# Design review: an antibody Fv against a PRC-barrel protein

The target is a PRC-barrel domain-containing protein from Gammaproteobacteria bacterium TMED182, and the sequence used may be a single domain of it. The binding site covers a helix near the C-terminus, the loop that follows it and a neighbouring patch of strands.

Target sequence: MQQGDIVSIVTISGEYVGEVSEFLSDNSIRLSNPRMILSDGKGQMGFAKGICVSGVESPEEQIFMSYVFIAETNDKVANAWKEATSQIITAPKPTLVK

The binder is an antibody Fv, with residues numbered sequentially along each chain rather than by an antibody scheme.

Starting design: VH: EVQLQESGPSLVKPSQTLSLTCSVTGDSVTSRYWSWIRKFPGNKLEYMGYISRSERTFYHPSLKSRISITRDTSKNQYYLQLNSVTTEDTATYYCASYGLDVWGAGTTVTVSS VL: DIVLTQSPATLSVTPGDSVSLSCRASQSVYYLLHWYQQKSHESPRLLIKYASESVSGIPSRFSGSGSGTDFTLSINSVETEDFGMYFCQQPYSLPKTFGGGTKLEIK

Structure prediction before any mutation:
């Protein structure tokens, strides 16, 4: 695994996919344009609206610390991630009340 | 606002190399994935390939032996090179964002003796 | 490669008519299908993304539906500016592929 790879990281809070910007020295990684994975329990997966409730919804860069493991993202999810993060013409979605 | 503009020759002889430039304004060429697409006479569209933020590439399998997509960060441009062209490569060539939501104006290239 | 088959190849209508354009994929692409309009001497314009999501700046008379293998672009009350080519495009599998297009023309 190296910079520019699309990777999946599993943390105790969930699974995330993004492009490696930088490997850090202590079980930490900087991902570009990370997305959180949601599953419907029937094998269908999608991306959550944000990666955390009170933070920036779609950060350009995010450090993830203390992940459980990291894997190469499969082709279908990697293609979906590239598509989702490549949109230029997008109106901001309204903020949802909790 | 992101804008794309193709430039290059409009006529190329068979067996030569087609070289096109896409000039990017309103964003850095290194901050996104970028694509090349072409439209043949008869309105058939073909996705040719992309270059990633880290300069990794994907090429359509039918073109893989003859295509190259590169970029130049200092000029904020990315490029298409297609070797050993034939008359069947006559098309309108477009640069576009990876999501295909922003397109250049297109440049028509004719391959003819 | 995933083949997208569009029908009809040509659709002749009078302004004010409502129409539906079909796109069928050779295998499931889930919701990963986009629709484009291309008028003469213009580049393609994204109309609908992810089968049914609206795109900023596109008139509301354009709508999309479907999932899996069968998709529809609907134009409610066609206007004279709508005549041209319409393409579907799948980003689900590389290489990205386009349908053969439907020409919408005035009767």
């Amino acid at each position: 695994m190296q910079q520019g790879d699309i990777v999946s990281i599993v943390t105790i809070s969930g699974e995330y996919v993004g492009e490696v910007s930088e490997f850090l020295s202590d079980n930490s990684i900087r991902l570009s344009n990370p997305r959180m994975i949601l599953s419907d329990g029937k094998g269908q997966m999608g991306f959550a609206k944000g990666i955390c409730v009170s933070g920036v919804e779609s950060p350009e860069e995010q450090i993830f610390m203390s992940y459980v493991f990291i894997a190469e993202t499969n082709d279908k999810v990697a293609n979906a991630w590239k598509e989702a993060t490549s949109q230029i013409i997008t109106a901001p979605k309204p903020t949802l009340v909790k | 606002e992101v804008q794309l503009q193709e430039s290059g020759p409009s006529l190329v002889k068979p067996s030569q190399t087609l070289s096109l430039t896409c000039s990017v304004t309103g964003d850095s060429v290194t901050s996104r994935y970028w694509s090349w697409i072409r439209k043949f006479p008869g309105n058939k569209l073909e996705y040719m390939g992309y270059i990633s933020r880290s300069e990794r590439t994907f090429y359509h399998p039918s073109l893989k032996s003859r295509i190259s997509i590169t970029r130049d960060t200092s000029k904020n441009q990315y490029y298409l090179q297609l070797n050993s062209v034939t008359t069947e490569d006559t098309a309108t060539y477009y640069c576009a964002s990876y999501g295909l939501d922003v397109w250049g104006a297109g440049t028509t290239v004719t391959v003819s003796s | 490669d995933i083949v997208l088959t569009q029908s009809p190849a040509t659709l002749s209508v009078t302004p004010g008519d409502s129409v539906s354009l079909s796109c069928r994929a050779s295998q499931s692409v889930y919701y990963l299908l986009h629709w484009y309009q291309q008028k003469s001497h213009e580049s393609p314009r994204l109309l609908i993304k992810y089968a049914s999501e609206s795109v900023s700046g596109i008139p509301s008379r354009f709508s999309g539906s479907g999932s899996g293998t069968d998709f529809t672009l609907s134009i409610n009350s066609v206007e004279t500016e709508d005549f041209g080519m319409y393409f579907c495009q799948q980003p689900y599998s590389l290489p990205k592929t386009f349908g053969g297009g439907t020409k919408l023309e005035i009767k």

At the outset, the light chain meets the target helix at Lys76, Asn79 and Glu83. Heavy-chain CDR-H3 runs along the end of that helix to target Ile88 and Ile89, while CDR-H1 and CDR-H2 reach Asp5, Glu19 and Ser32 on the strands.

Every structure and every effect on binding here is a computational prediction, not a measurement. Each step edits the best design so far, called the template, and is compared with it.

## 1. Heavy-chain D101N

Under heavy-chain D101N, predicted binding to the target is worse. Asp101, in CDR-H3, lies against target Gln87, Ile88 and Ile89 and hydrogen-bonds to the backbone of the isoleucines. Asparagine keeps the shape but loses the charge and trades an acceptor oxygen for a donor group, which probably suits that backbone less well. The variant has no reliable docked structure, and the template stands.

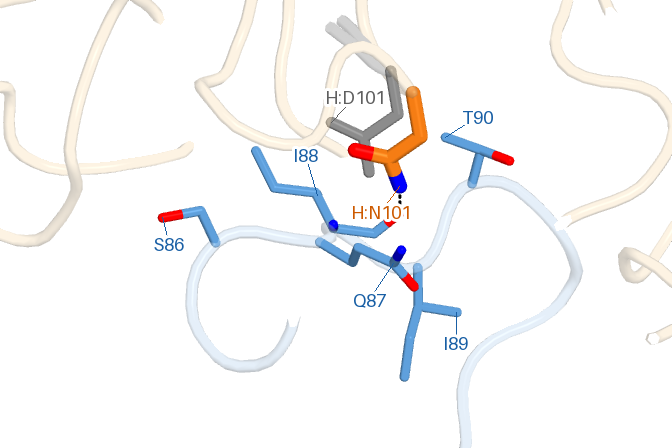
Heavy-chain D101N beside target Gln87, Ile88 and Ile89, with the old side chain in gray, the new one in orange and target residues in blue. Each close-up shows one of several predicted models, with close polar atoms joined by dashes; the text counts only contacts that most of the models share.

## 2. Heavy-chain S54P and Y98L

Once heavy-chain S54P and Y98L are made, the modelled interaction is undermined. Ser54 in CDR-H2 only grazes target Gly4, whereas Tyr98 in CDR-H3 rests against Lys82, Glu83 and Ser86 of the target helix. Leucine may cover that surface less fully than a ring, and proline may strain CDR-H2. The variant cannot be placed with confidence, and the two effects cannot be separated. Neither edit is kept.

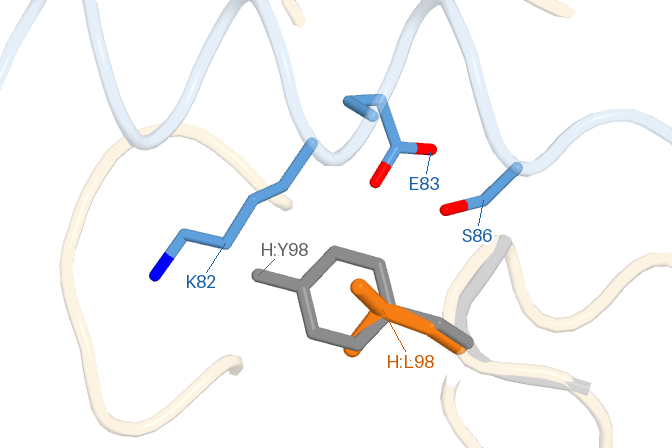
Heavy-chain Y98L, overlaid on the template's pose, with target Lys82, Glu83 and Ser86.

## 3. Light-chain Y92K

The light-chain Y92K variant's predicted grip on the target is far looser than before. Tyr92 in CDR-L3 leans on target Lys76, and its backbone hydrogen-bonds to Asn79. A lysine here would bring its positive charge close to that of Lys76, so repulsion is a plausible cause, although no dependable pose emerges to show it. The template is unchanged.

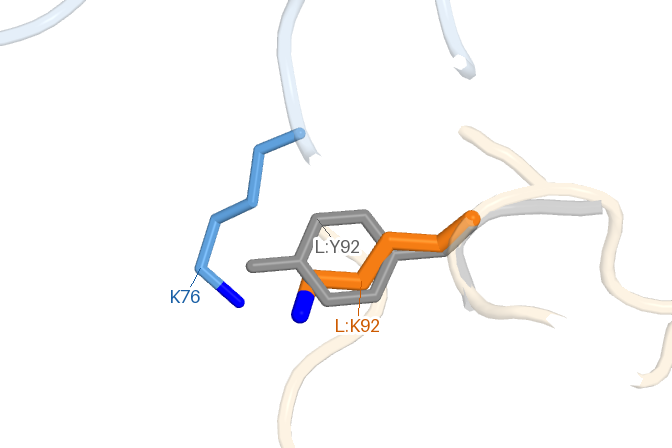
Light-chain Y92K, overlaid on the template's pose, with target Lys76.

## 4. Light-chain K96R

Adding light-chain K96R to the binder is predicted to make binding much weaker. Lys96 in CDR-L3 forms a salt bridge with target Glu83, which is also surrounded by light-chain His34, Tyr50 and Pro91. Arginine retains the charge, but its broad guanidinium group may not fit so crowded a spot. The variant's binding mode is unresolved, and Lys96 stays.

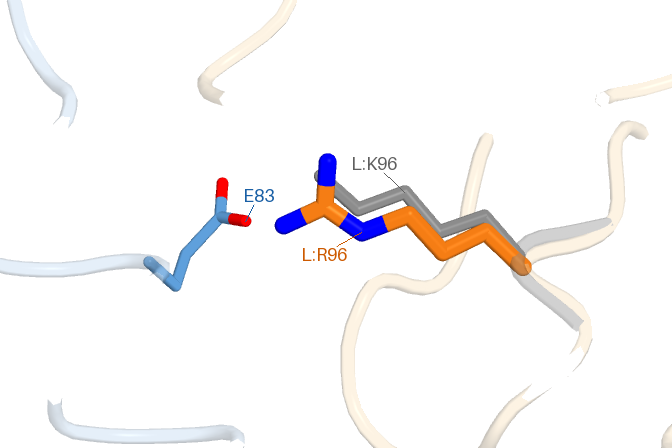
Light-chain K96R, overlaid on the template's pose, with target Glu83.

## 5. Light-chain Y50V

Under light-chain Y50V, computed binding is worse. The ring of Tyr50 in CDR-L2 sits against target Glu83. Valine is short and branches close to the backbone, so it probably cannot reach far enough to replace that contact. No convincing complex is obtained, and the edit is dropped.

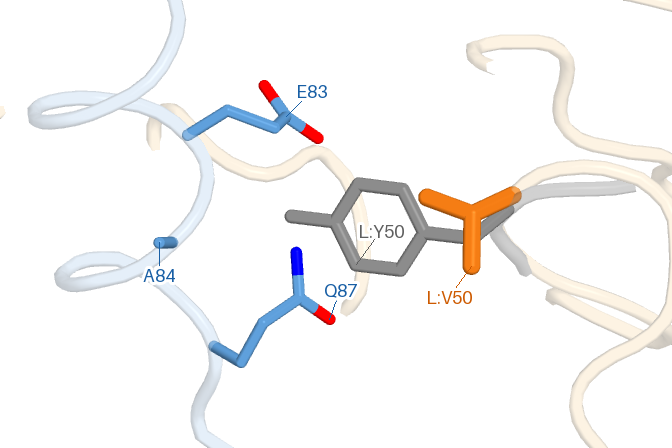
Light-chain Y50V, overlaid on the template's pose, with target Glu83, Ala84 and Gln87.

## 6. Heavy-chain G99Y

Once heavy-chain G99Y is made, the predicted interaction is severely undermined. Gly99 in CDR-H3 lightly brushes target Glu83, Ser86 and Gln87. Such slight contact need not mean spare room, since having no side chain may be what lets the loop approach the helix. A tyrosine would probably collide with it, and the variant settles into no clear pose. Gly99 remains.

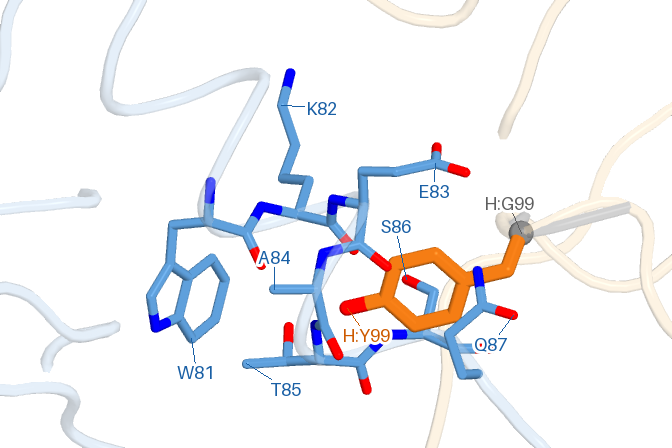
Heavy-chain G99Y, overlaid on the template's pose, with target residues Trp81 through Gln87.

## 7. Light-chain Y50F

The light-chain Y50F variant's modelled grip is tighter than before. Without the hydroxyl, the ring keeps its contact with target Glu83 and also meets Gln87. The neighbouring light-chain framework residue Lys49 gains a hydrogen bond to Gln87, while heavy-chain Tyr98 loses its contact with Glu83. The ring seems to be the useful part of this side chain, and removing the hydroxyl may let it settle better against the end of the helix. Y50F enters the template.

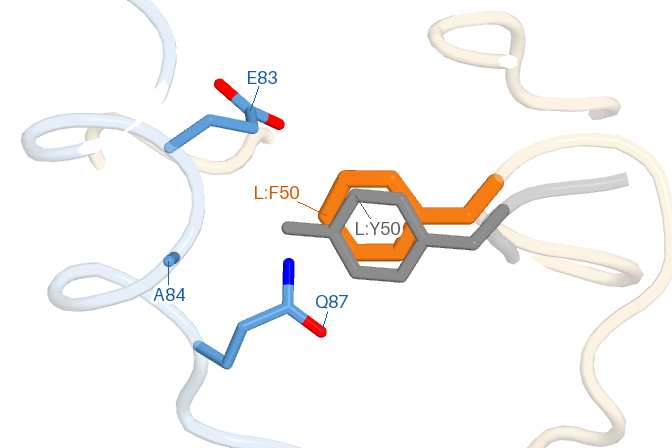
Light-chain Y50F with target Glu83, Ala84 and Gln87.

## 8. Light-chain P95L

Adding light-chain P95L should, by prediction, make binding far weaker. Pro95 has no persistent target contact and the variant has no trustworthy pose, so contacts do not explain the result. Proline at this point in CDR-L3 commonly sets the loop's shape, and here it lies between Leu94, which touches target Asn79, and Lys96, which pairs with Glu83. Replacing it may displace both. The template keeps Pro95.

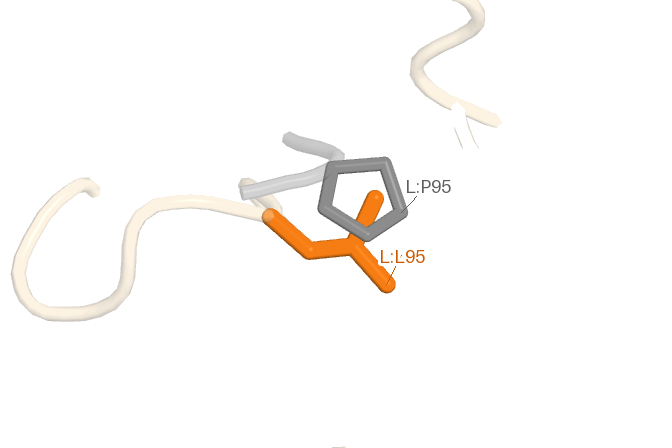
Light-chain P95L, with no target residue near enough to be drawn.

## 9. Light-chain E53Q

Under light-chain E53Q, predicted binding is better. Neither glutamate nor glutamine at this CDR-L2 position touches the target consistently, so no direct contact accounts for the gain. Removing a negative charge from a loop that faces target Glu83 might ease longer-range repulsion, but that is conjecture. E53Q joins Y50F in the template.

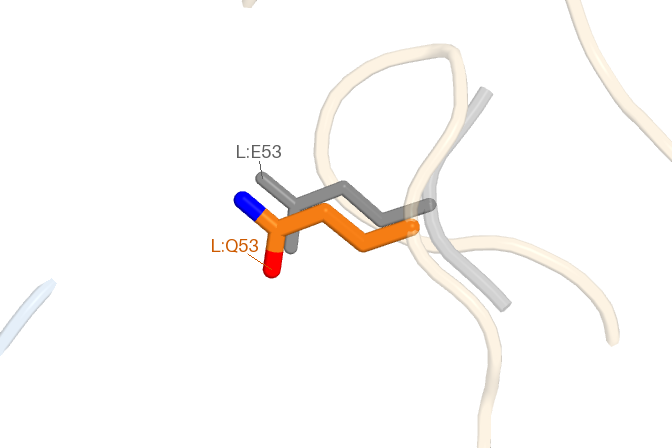
Light-chain E53Q, with no target residue within drawing range.

## 10. Light-chain F50W

Once light-chain F50W is made, the computed interaction is weakened. Tryptophan keeps the contacts that Phe50 makes with target Glu83 and Gln87 and extends to Pro94 in the target's tail. Across the interface, however, heavy-chain Arg56 loses a hydrogen bond to the backbone of target Gln3. The larger ring may shift how the whole Fv sits, in which case the added contact comes at the expense of fit elsewhere. Phe50 is retained.

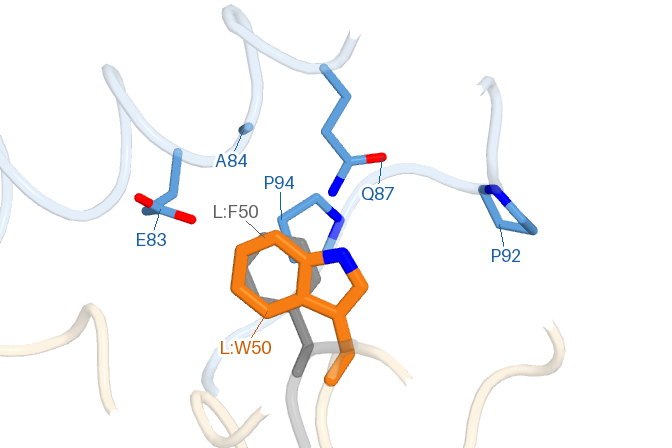
Light-chain F50W with target Glu83, Ala84, Gln87, Pro92 and Pro94.

## 11. Heavy-chain D101E and light-chain S93M

With heavy-chain D101E and light-chain S93M, the variant's predicted grip is far looser than before. Glutamate preserves the charge of Asp101, but its extra length may carry the carboxylate past the backbone of target Ile88 and Ile89. Methionine adds bulk in CDR-L3, where Ser93 just skims target Asn79. No reliable complex is modelled, and either edit or both could be responsible. The template carries on without them.

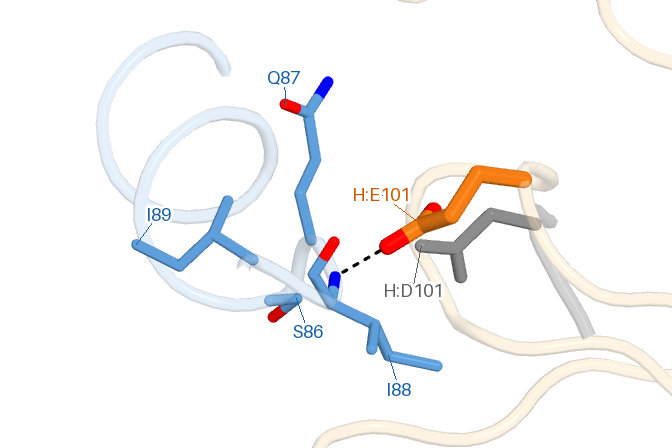
Heavy-chain D101E with target Ser86, Gln87, Ile88 and Ile89.

## 12. Heavy-chain G99D

Adding heavy-chain G99D is expected to make binding much weaker. In this template Gly99 makes only glancing contact with target Glu83 and Ser86, and the variant's placement is uncertain. Aspartate would put a negative charge near Glu83, but neutral tyrosine also fares badly in step 6. The simpler inference is that this position has little room for a side chain or needs glycine's backbone freedom. The edit is not kept.

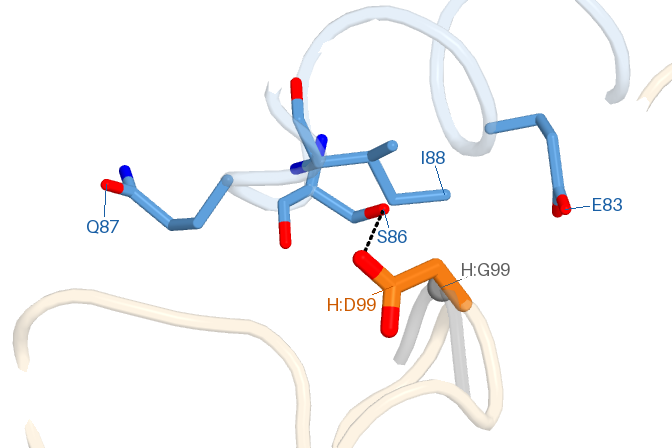
Heavy-chain G99D with target Glu83, Ser86, Gln87 and Ile88.

## 13. Heavy-chain Y33K

Under heavy-chain Y33K, modelled binding is far worse. Tyr33 in CDR-H1 hydrogen-bonds to target Glu19 and lies against both Glu19 and Lys82, linking the strand patch to the helix. Lysine could in principle pair with Glu19, but it gives up the flat ring and brings a like charge toward Lys82. Those costs may dominate, though the variant yields no firm pose to check. Tyr33 stays.

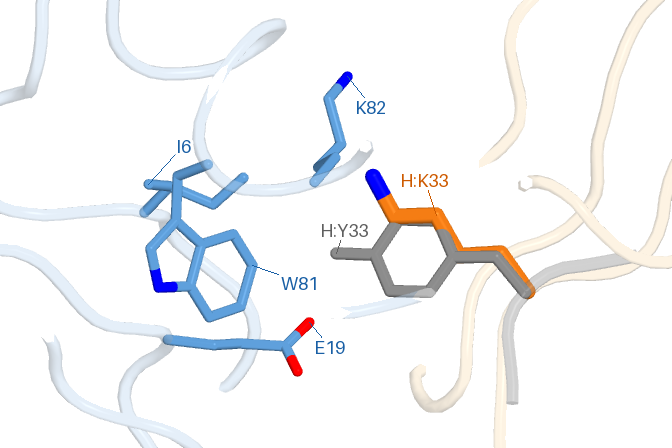
Heavy-chain Y33K, overlaid on the template's pose, with target Ile6, Glu19, Trp81 and Lys82.

## 14. Light-chain Y30F and Y92L

Once light-chain Y30F and Y92L are made, the predicted interaction is strengthened. Tyr30 in CDR-L1 touches target Gln44 in the starting design but has no lasting contact in this template, and neither does Phe30. Leu92 does what Tyr92 does, resting on target Lys76 while its backbone hydrogen-bonds to Asn79.

With the contacts unchanged, the gain is unexplained and cannot be assigned to either edit. Read alongside step 3, it suggests that position 92 can do without a ring if the side chain is uncharged and can lie along the aliphatic part of Lys76. Both edits enter the template.

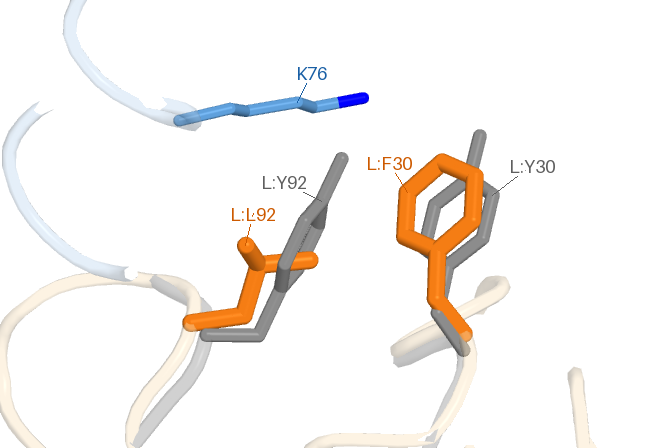
Light-chain Y92L and Y30F with target Lys76.

## 15. Heavy-chain D101S and light-chain S93A

The computed grip of the variant carrying heavy-chain D101S and light-chain S93A is looser than before. Ser101 only brushes target Ile88, giving up aspartate's close fit against Gln87 through Ile89 and its hydrogen bonds to their backbone at Ile88 and Ile89. Light-chain Lys49 also loses its hydrogen bond to the Ile89 backbone. Ala93, like Ser93, merely grazes target Asn79. The lost contacts point toward D101S, although the pairing prevents a firm assignment. Neither edit is adopted.

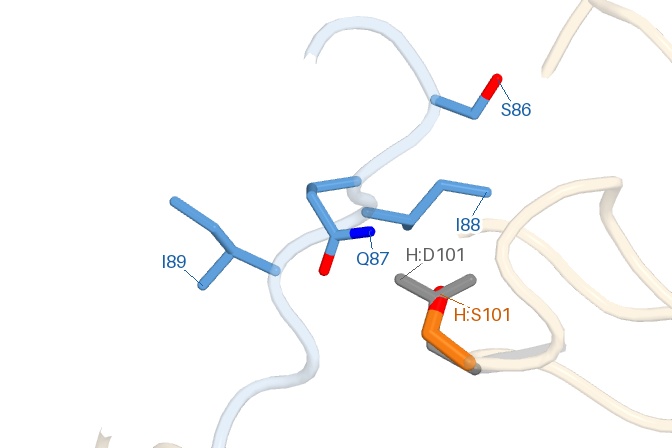
Heavy-chain D101S with target Ser86, Gln87, Ile88 and Ile89.

## 16. Heavy-chain R53Y

Adding heavy-chain R53Y is predicted to make binding far weaker. Arg53 in CDR-H2 forms a salt bridge with target Glu19. Tyrosine still touches Glu19 and hydrogen-bonds to it, but the charge pairing is gone, and heavy-chain Arg56 loses its hydrogen bond to the Gln3 backbone. A neutral hydrogen bond appears to be a poor substitute for a positive charge on this acidic patch. The template keeps Arg53.

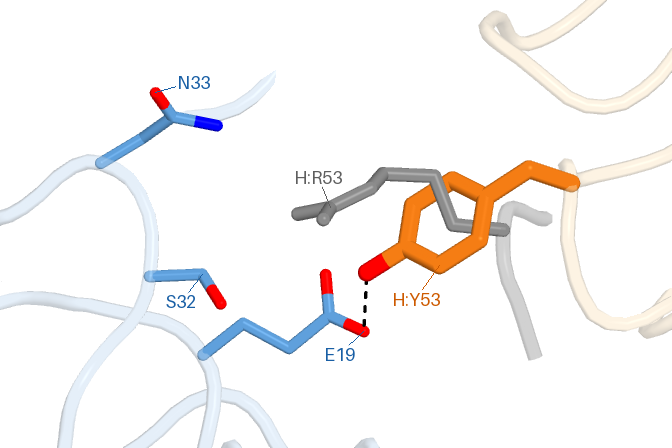
Heavy-chain R53Y with target Glu19, Ser32 and Asn33.

## 17. Light-chain F50N

Under light-chain F50N, predicted binding is far worse. Asparagine replaces the ring that lies against target Glu83 and Gln87 with a small polar amide, and no credible pose results. Although both target residues are polar, what they seem to offer this position is the carbon portion of their side chains. That reading fits the valine and tryptophan results too, if the space suits a single aromatic ring. Phe50 remains in the template.

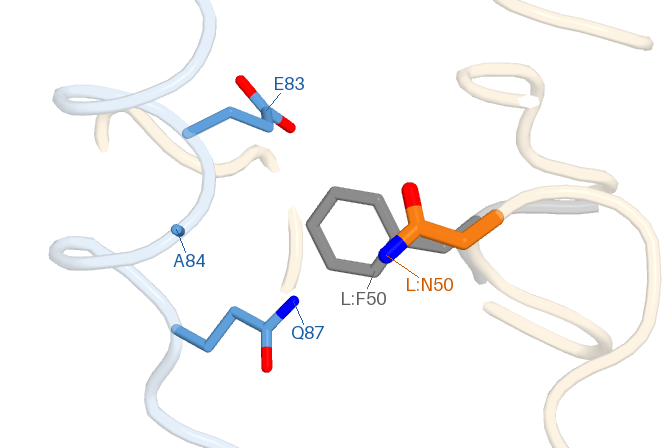
Light-chain F50N, overlaid on the template's pose, with target Glu83, Ala84 and Gln87.

## The resulting design

The best design overall is the template from step 14, which carries light-chain Y30F, Y50F, E53Q and Y92L with an unchanged heavy chain. Its interface is modelled with confidence, and it is predicted to bind far better than the starting design.

Final design: VH: EVQLQESGPSLVKPSQTLSLTCSVTGDSVTSRYWSWIRKFPGNKLEYMGYISRSERTFYHPSLKSRISITRDTSKNQYYLQLNSVTTEDTATYYCASYGLDVWGAGTTVTVSS VL: DIVLTQSPATLSVTPGDSVSLSCRASQSVFYLLHWYQQKSHESPRLLIKFASQSVSGIPSRFSGSGSGTDFTLSINSVETEDFGMYFCQQPLSLPKTFGGGTKLEIK

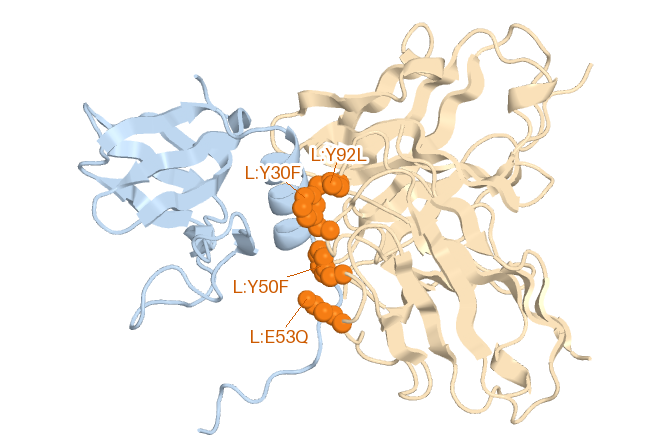
The whole final complex, with the target in pale blue, the binder in pale orange and side chains that differ from the start as orange spheres.

## What this target wants from a binder

On the helix, the predictions favor a close fit around target Glu83, with lysine at light-chain 96 for the salt bridge and phenylalanine at light-chain 50 spanning Glu83 and Gln87. Light-chain His34 also hydrogen-bonds to Glu83, though it is never varied. Beside target Lys76, they favor an uncharged, hydrophobic side chain at light-chain 92, with the caveat that leucine is tested only together with Y30F.

At the target's Ile88 and Ile89 loop, they favor aspartate at heavy-chain 101, hydrogen-bonded to the backbone. On the acidic strands, they favor heavy-chain Arg53 and Tyr33 against Glu19, with the untested Arg56 pairing with Asp5. Away from direct contact, glutamine is preferred to glutamate at light-chain 53.

The predictions argue against replacing heavy-chain Gly99 or light-chain Pro95, putting lysine near target Lys76 or Lys82, and making light-chain 50 smaller or larger than a phenyl ring. Even conservative swaps at the charged contacts, such as K96R and D101N, lower predicted binding. The modelled gains come from modest light-chain edits that remove a hydroxyl, a charge or some bulk while leaving the central salt bridges and backbone hydrogen bonds in place.